# Designing a Helical Minibinder for a Minor Capsid Protein

## The target

The target is a minor capsid protein from the bacterium *Heyndrickxia*, and the sequence may be only one domain of it. Minor capsid proteins are typically phage components, present in fewer copies than the main shell protein.

Target sequence: MMPHTVQLQSYSGSSRYGESYADPVTITHVRVVPKSQLKTQLTFGFNAETIDFASMLFIDVSTSKQITDGAEQDLKIVPKEKDKVIFKGKEYVIQSADELLAGDKVHHYECGLNGV

Every structure and every verdict on binding below is a reasoned estimate from computed models, not a laboratory measurement.

## The site and the starting binder

The site mixes greasy and charged surface. Strands supply F58, D60, D98, L100, L101, H107, H108 and E110, while a helix and its flanking loops add K39, L42, F44, G45 and F46. A binder here needs nonpolar side chains for the leucines and phenylalanines, and positive charge for the acids.

The starting binder is a 78-residue helical protein.

Starting binder: SRELRERFEGLSPEERRFLREFYGLMRSYYERARARGKKVSLEDVFEATLERQFIPSPEYPPEAVEQKIERILRKLLQ

Backbone model:
């Protein structure tokens, strides 16, 4: 079940004034799961150096939608490391983003989130 | 095998898509675990794939996904 909505801000660079992010893109039909609720099998394949992530964000290529001009559109954004995620008013950084394939196509993304 | 292919072709288009997608994800989880030096069983990969394959609608709770997989597998293995 993909009941959640997040805002994603793509990382665009660093300067002497801090990190820069693109405008937020709202993504619907995603799932945010606290680490304590993940079954161990999913964490086996995740990058071991990012064991300190607090939650996992699941974004499906076919199910998740992005909001453009107030309407759901097909997902075009690709989540990447360093992107900012806002969920229920809290900010997170994507520590790692894995593509999971089904055949030759990306099926979904698994993003390890850590609090800011 | 040829017999398995014939049973696969006897599934509905939706069932074939679901099974192909499910198997593809299982392979991806297994390959990712192997690439990272993790030892996983097929049971581990199957459960991870099940946990991921929740359908985002009230009509498809987790139990319904498991039952759907069992029905498809039963048709395939008969």
């Amino acid at each position: 079940m993909m009941p959640h909505t997040v805002q994603l801000q793509s990382y665009s660079g660093s300067s002497r004034y801090g990190e820069s992010y693109a405008d937020p893109v709202t993504i619907t039909h995603v799932r945010v799961v606290p680490k304590s609720q993940l079954k161990t099998q999913l964490t086996f394949g995740f990058n071991a150096e990012t064991i300190d992530f607090a939650s996992m964000l699941f974004i499906d290529v076919s199910t998740s939608k992005q909001i453009t001009d107030g309407a759901e559109q097909d997902l075009k954004i690709v989540p990447k490391e360093k992107d900012k995620v806002i969920f229920k008013g809290k900010e997170y950084v994507i520590q790692s983003a894995d593509e999971l394939l089904a055949g030759d196509k990306v099926h979904h993304y698994e993003c390890g989130l850590n609090g800011v | 095998s040829r017999e398995l292919r014939e049973r696969f072709e006897g599934l509905s288009p939706e069932e074939r898509r679901f099974l192909r997608e499910f198997y593809g994800l299982m392979r991806s989880y297994y390959e990712r675990a192997r690439a990272r030096g993790k030892k996983v069983s097929l049971e581990d990969v199957f459960e991870a794939t099940l946990e991921r394959q929740f359908i985002p609608s009230p009509e498809y709770p987790p139990e319904a996904v498991e039952q759907k997989i069992e029905r498809i597998l039963r048709k395939l293995l008969q």

In its model, helix 2 does much of the work. Binder L25 sits against target H107, S28 hydrogen-bonds to the backbone of L101, Y29 reaches L100 and E110, and R32 and R36 form salt bridges with the acids. Helix 3 adds A48, E51 and R52. This design is the first current lead.

## 1. E51D + R52Q

Round 1 makes two swaps on helix 3, E51D and R52Q. Together they are predicted to diminish binding greatly, and the lead stays as it is. In the lead, E51 hydrogen-bonds to the backbone of target K39 and R52 pairs with D60 while lying against F58 and H108. With both changed, the model finds no placement it trusts. Glutamine carries no charge, so losing the pairing with D60 may contribute, but the two swaps are not separated.

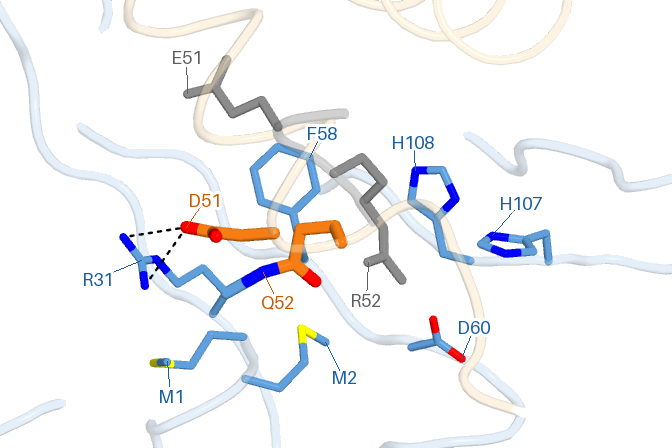
Binder swaps E51D and R52Q near target residues F58, D60, H107 and H108, with the old side chains gray, the new ones orange and the target's residues blue. These views use one predicted model apiece and draw its polar contacts as dashes; the description keeps to bonds found in a majority of the models.

## 2. P56L + V65L

Round 2 joins P56L, near the end of helix 3, to V65L on helix 4. The pair strongly outperforms the lead in silico and becomes the current lead. P56 had no lasting contact with the target; L56 lies against M2, F58 and H108. Residue 65 touches nothing on the target before or after. Nearby, R52 trades its salt bridge with D60 for one with E110, and the backbone of I55 now hydrogen-bonds to R31. A larger nonpolar side chain plausibly suits the surface around F58, though no variant isolates P56L from V65L.

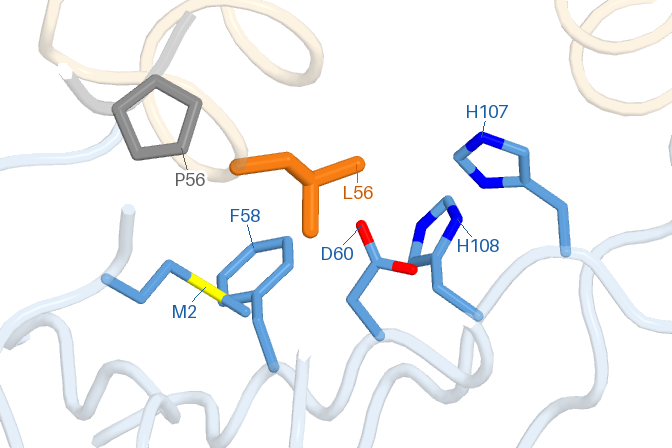
Binder swap P56L beside target residues M2, F58, D60, H107 and H108.

## 3. S28E

The single swap S28E falls in the middle of helix 2. It is expected to hurt binding badly, so the lead is unchanged. S28 is a small side chain that hydrogen-bonds to the backbone of target L101. Once glutamate replaces it, the model loses any dependable placement of the binder. Glutamate is both larger and negatively charged, and either property may be unwelcome beside L100 and L101.

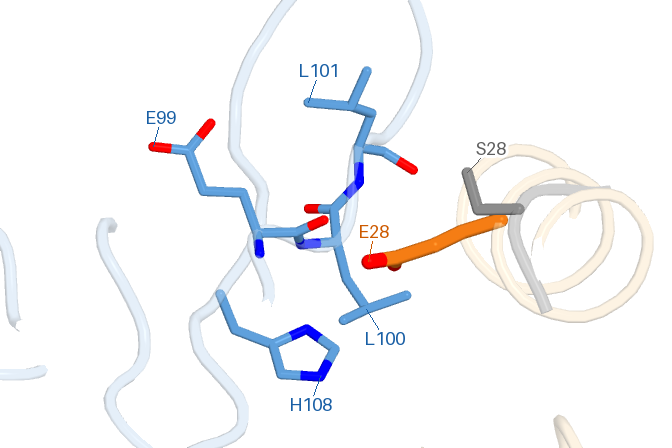
Binder swap S28E near target residues E99, L100, L101 and H108.

## 4. R32S + I55L + E59D

Round 4 combines R32S on helix 2, I55L on helix 3 and E59D in the loop that follows. The modelled interface deteriorates severely, and the trio is dropped. R32 had bridged D98 and E110, I55 had rested on R31 and F58, and E59 had hydrogen-bonded to the backbone of M1. None of these contacts can be read with confidence in the variant. Serine cannot replace arginine's charge, which may matter next to two acids, but the round cannot assign blame among its three swaps.

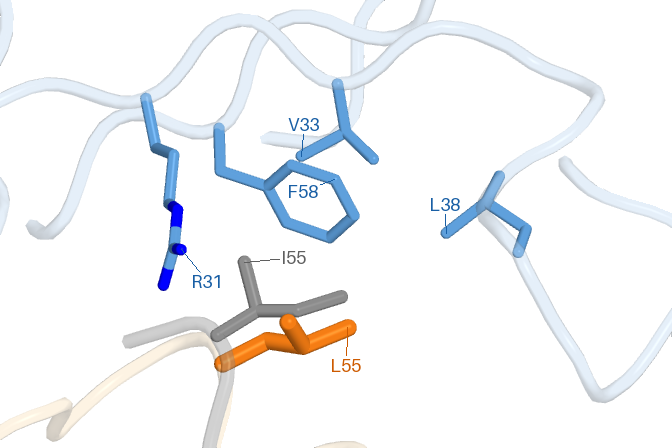
Binder swap I55L near target residues R31, V33, L38 and F58.

## 5. G24S + L25F + L56V

Round 5 changes two neighbors on helix 2, G24S and L25F, together with L56V on helix 3. The set far underperforms the lead in silico and is not kept. G24 only grazes L101 and A102, L25 lies against H107, and L56 covers M2, F58 and H108. The variant yields no trustworthy pose to compare. Valine is smaller than leucine and may cover less of the M2 and F58 surface; whether that, the bulkier phenylalanine or the serine matters most stays open.

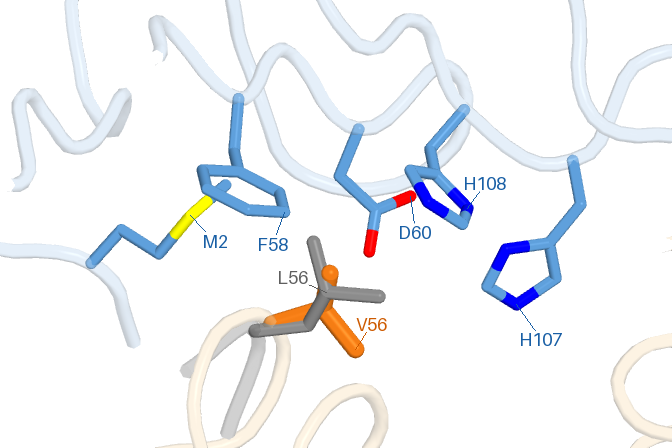
Binder swap L56V near target residues M2, F58, D60, H107 and H108.

## 6. Q53R

Here one residue changes, Q53R on helix 3. The swap is predicted to diminish binding, and the lead holds. Q53 makes only a glancing contact with H107, and R53 makes no lasting one. The larger effect is on its neighbors: the binder shifts, and both E21 and L25 lose their contacts with H107. Y29, A33 and R36 pick up contacts with L42 and F44 instead. Arginine's greater size and charge may be what disturbs the H107 side of the interface.

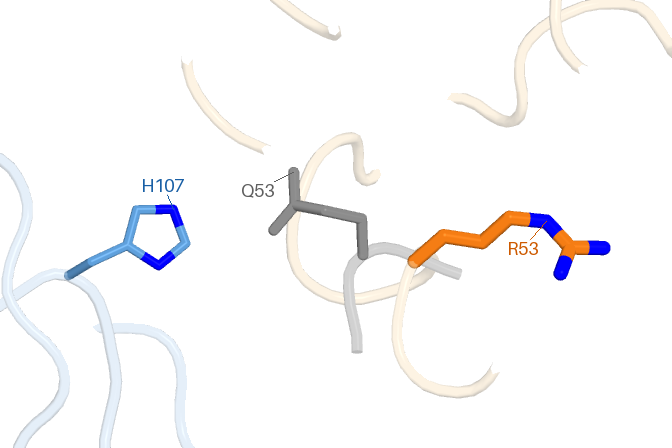
Binder swap Q53R near target residue H107.

## 7. A48L

A48L enlarges a nonpolar side chain on helix 3. It is expected to help, and the variant becomes the current lead. A48 touches T40 and L42; in this model L48 keeps L42 alone. Several other contacts disappear, including R36's hydrogen bond to the backbone of G45 and R52's to T40. The contact list therefore does not explain the gain. Leucine's extra nonpolar surface beside L42 is a reasonable guess, and no more than that.

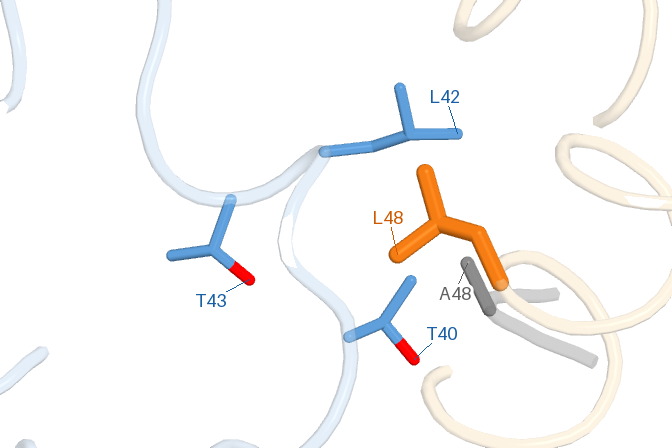
Binder swap A48L near target residues T40, L42 and T43.

## 8. V45L + Q53Y

Two helix 3 swaps are made together, V45L and Q53Y. The modelled interface deteriorates, and the lead stays in place. V45 has no lasting contact, and L45 just grazes target F46. Q53's light touch on H107 vanishes with tyrosine, while P58 gains a contact with M1. As with arginine, a larger side chain at 53 may fit poorly, but V45L could equally be responsible.

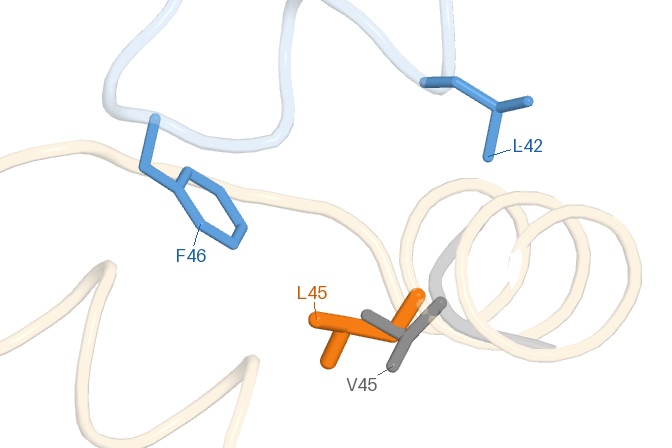
Binder swap V45L near target residues L42 and F46.

## 9. F54Q + L76I

Round 9 pairs F54Q on helix 3 with L76I on helix 4. Predicted binding is essentially level with the lead, which is retained. F54 and L76 make no steady contact with the target. Q54 grazes R31, I76 remains clear of the target, and P58 gains contacts with M1 and M2. Since neither original side chain is part of the interface, a small effect is unsurprising.

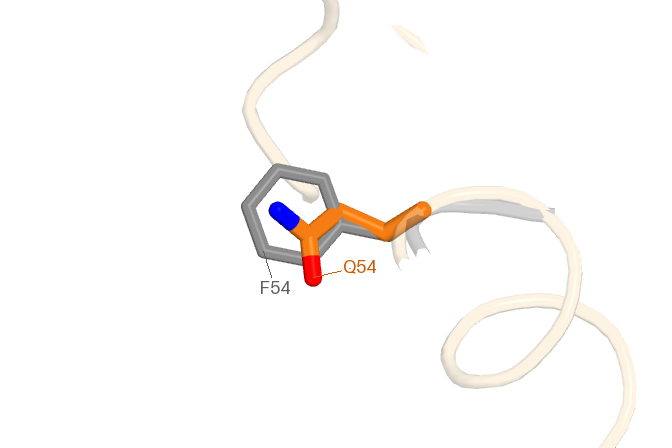
Binder swap F54Q, where no target residue is close enough to be drawn.

## 10. V45L + E47N + Q53Y

V45L and Q53Y come back with a third helix 3 swap, E47N. The trio is predicted to weaken binding relative to the lead and is set aside. Residues 45 and 47 have no steady contact before or after, and Q53 again loses its brush with H107 on becoming tyrosine. The contacts show little beyond that, and they do not say which swap is at fault.

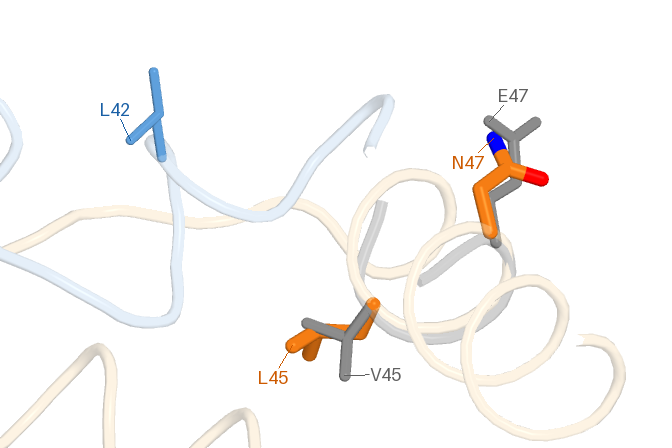
Binder swaps E47N and V45L near target residue L42.

## 11. Y29F + K38Y + E51M

Round 11 alters three contact residues: Y29F on helix 2, K38Y in the following loop and E51M on helix 3. It is expected to hurt binding badly, and the lead survives. Y29 lies on L100 and hydrogen-bonds to H108 and E110, K38 forms a salt bridge with target E49, and E51 hydrogen-bonds to T40 and to the backbone of K39 and T40. The variant has no reliable pose. All three swaps remove a polar or charged group that the lead uses, which may explain the fall, though not how it divides among them.

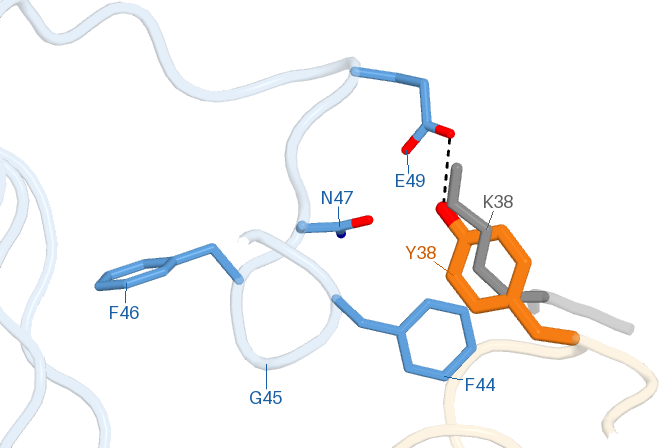
Binder swap K38Y near target residues F44, G45, F46, N47 and E49.

## 12. S28V + L56M

S28V on helix 2 is combined with L56M on helix 3. The pair strongly underperforms in silico, so the lead remains. V28 merely skims L100 and L101, without the hydrogen bond that S28 makes to the backbone of L101. M56 still reaches M2 and H108 but no longer F58. New contacts from E47 to K39 and from I55 to R31 do not offset this. Valine's side chain cannot hydrogen-bond, a likely handicap at 28, although the share due to L56M is unknown.

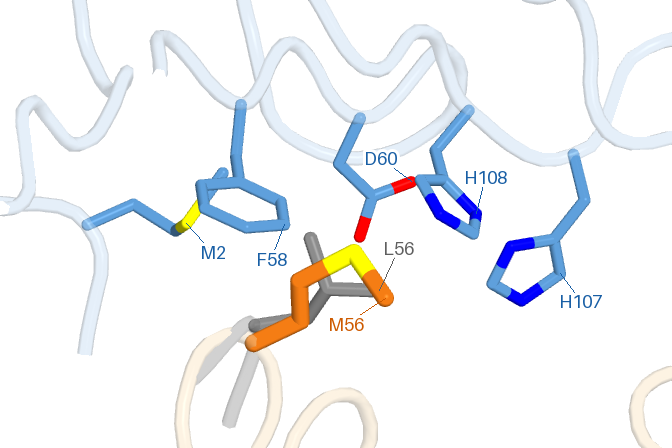
Binder swap L56M near target residues M2, F58, D60, H107 and H108.

## 13. E47N

E47N is now tried alone. It makes next to no difference to predicted binding, and the lead is kept. Neither glutamate nor asparagine holds a steady contact with the target, so the loss of a negative charge at this spot seems to matter little.

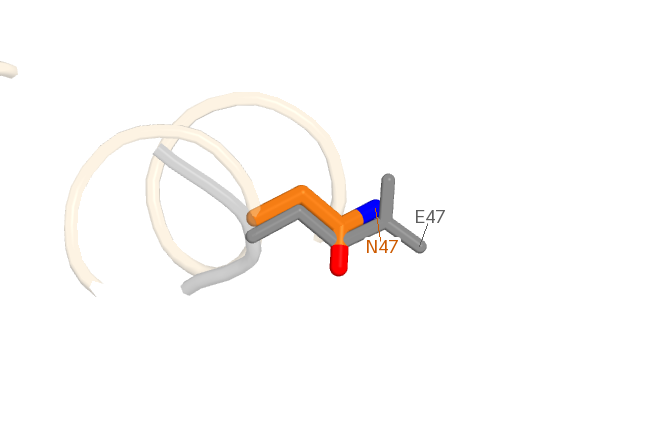
Binder swap E47N, where no target residue is close enough to be drawn.

## 14. G10A + S12P + Y23F

Round 14 changes G10A on helix 1, S12P in the next loop and Y23F on helix 2. The set is predicted to boost binding and becomes the current lead. None of the three positions touches the target before or after, so the contacts do not explain the gain. The swaps may steady the binder's own fold, but that is conjecture, and their separate effects are unknown.

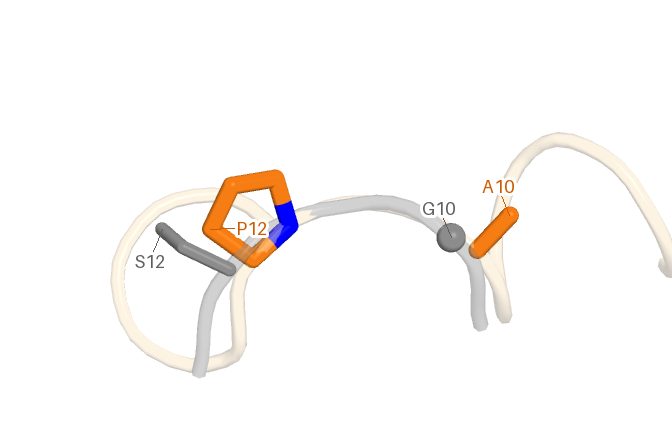
Binder swaps G10A and S12P, where no target residue is close enough to be drawn.

## 15. F54Q

F54Q is tested by itself on the new lead. Predicted binding barely moves, and the lead is unchanged. F54 has no steady contact; Q54 brushes R31, and P58 gains one with M2. Trading an aromatic side chain for a polar one appears tolerable at a position outside the main interface.

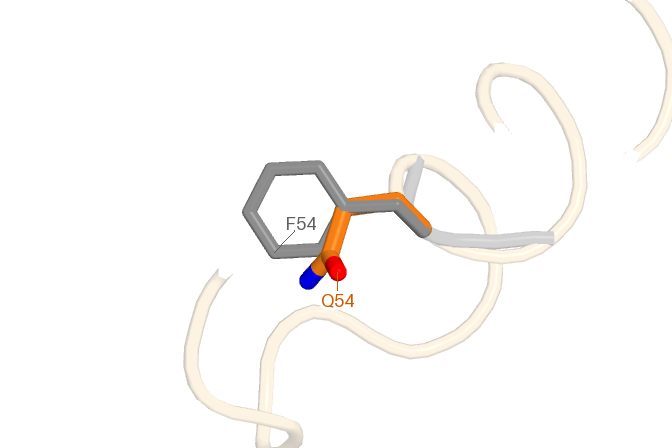
Binder swap F54Q, where no target residue is close enough to be drawn.

## 16. R36F

R36F puts an aromatic side chain near the end of helix 2. The swap is expected to hurt, and the lead stays. R36 forms a salt bridge with D98. F36 rests on G45 instead, and L25 gains a contact with A102. Phenylalanine has no charge to offer D98, which probably outweighs the new nonpolar contacts.

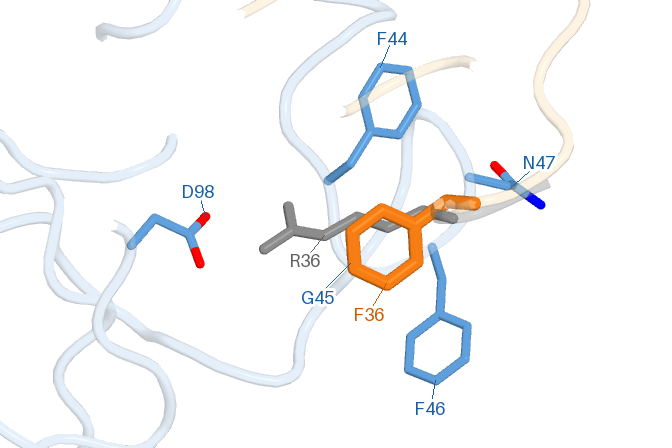
Binder swap R36F near target residues F44, G45, F46, N47 and D98.

## 17. Y29R + R36K + L56R

Three swaps bring in or exchange basic residues: Y29R and R36K on helix 2, and L56R on helix 3. The modelled interface deteriorates drastically, and the lead is retained. K36 keeps the salt bridge with D98. R29 still meets L100 and pairs with E110, but the hydrogen bonds of Y29 are gone. R56 pairs with D60 and touches F58 and H108, yet loses M2. The binder also shifts, and R32 lets go of E110. Added charge evidently does not guarantee a better prediction, though the contacts do not show which swap costs most.

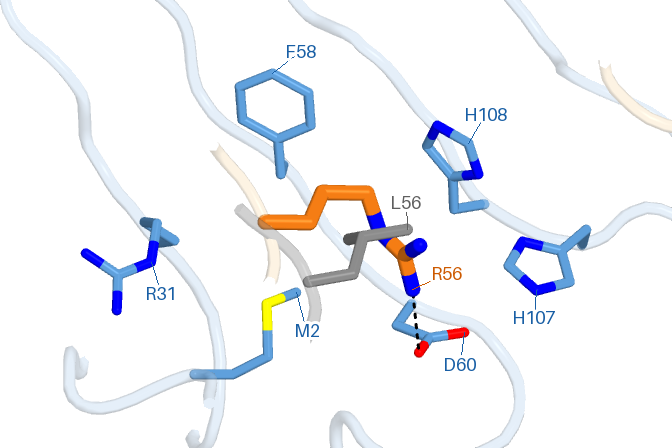
Binder swap L56R near target residues M2, R31, F58, D60, H107 and H108.

## 18. F46Y

F46Y adds a hydroxyl group to a binder residue on helix 3. Predicted binding is about the same, and the lead is not replaced. Neither side chain has a steady contact with the target, so a small change in polarity has little to act on.

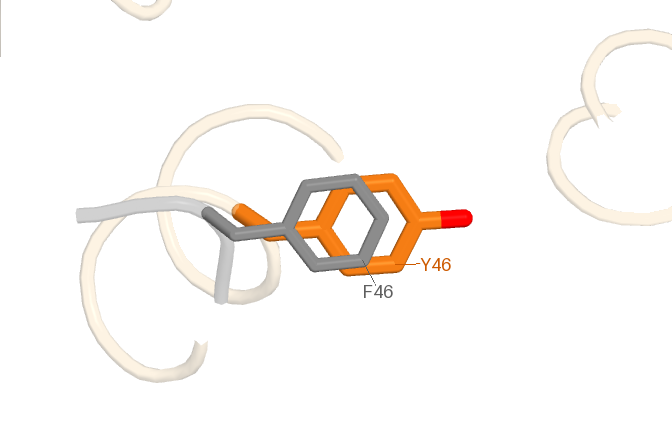
Binder swap F46Y, where no target residue is close enough to be drawn.

## 19. E47N

E47N is repeated, this time on the lead from round 14. Once more it is predicted to be nearly neutral, and the lead stands. Position 47 lacks steady target contact with either residue, in keeping with the result on the earlier lead.

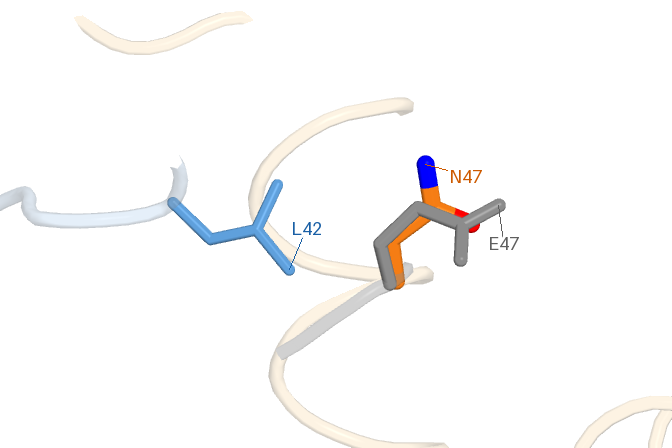
Binder swap E47N near target residue L42.

## The final design

The overall best is the lead from round 14, which carries P56L, V65L, A48L, G10A, S12P and Y23F. It is predicted to bind far better than the starting design.

Final binder: SRELRERFEALPPEERRFLREFFGLMRSYYERARARGKKVSLEDVFELTLERQFILSPEYPPEALEQKIERILRKLLQ

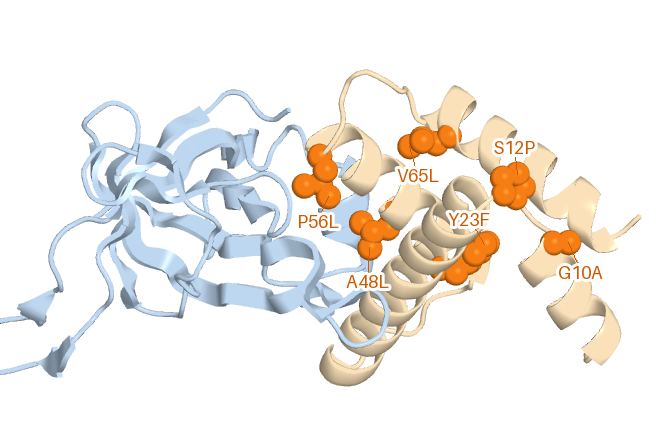
The whole final complex, with the target pale blue, the binder pale orange and the side chains that differ from the start shown as orange spheres.

## What this target wants from a binder

The predictions favor a helix 2 that joins small, aromatic and positively charged side chains. Position 28 should stay a serine, small and able to hydrogen-bond to the backbone of L101: glutamate alone is strongly disfavored, and valine does badly in company with L56M. Position 36 wants positive charge for D98, since phenylalanine alone is worse; lysine keeps that salt bridge, but only within a failing trio. Y29 and R32, which serve L100, H108, D98 and E110, are best left alone, although their swaps were never tested singly.

On helix 3, leucine is favored at 48. Leucine also looks best at 56, against M2, F58 and H108, with the caution that every change there came alongside others. E51 and R52 merit keeping for their polar and charged contacts, on similarly shared evidence. Position 53 should avoid arginine and probably tyrosine.

Positions 46, 47 and 54 tolerate the swaps tried, so they offer freedom but little predicted gain. Changes away from the interface can still matter, as round 14 suggests, even when the contacts cannot say why.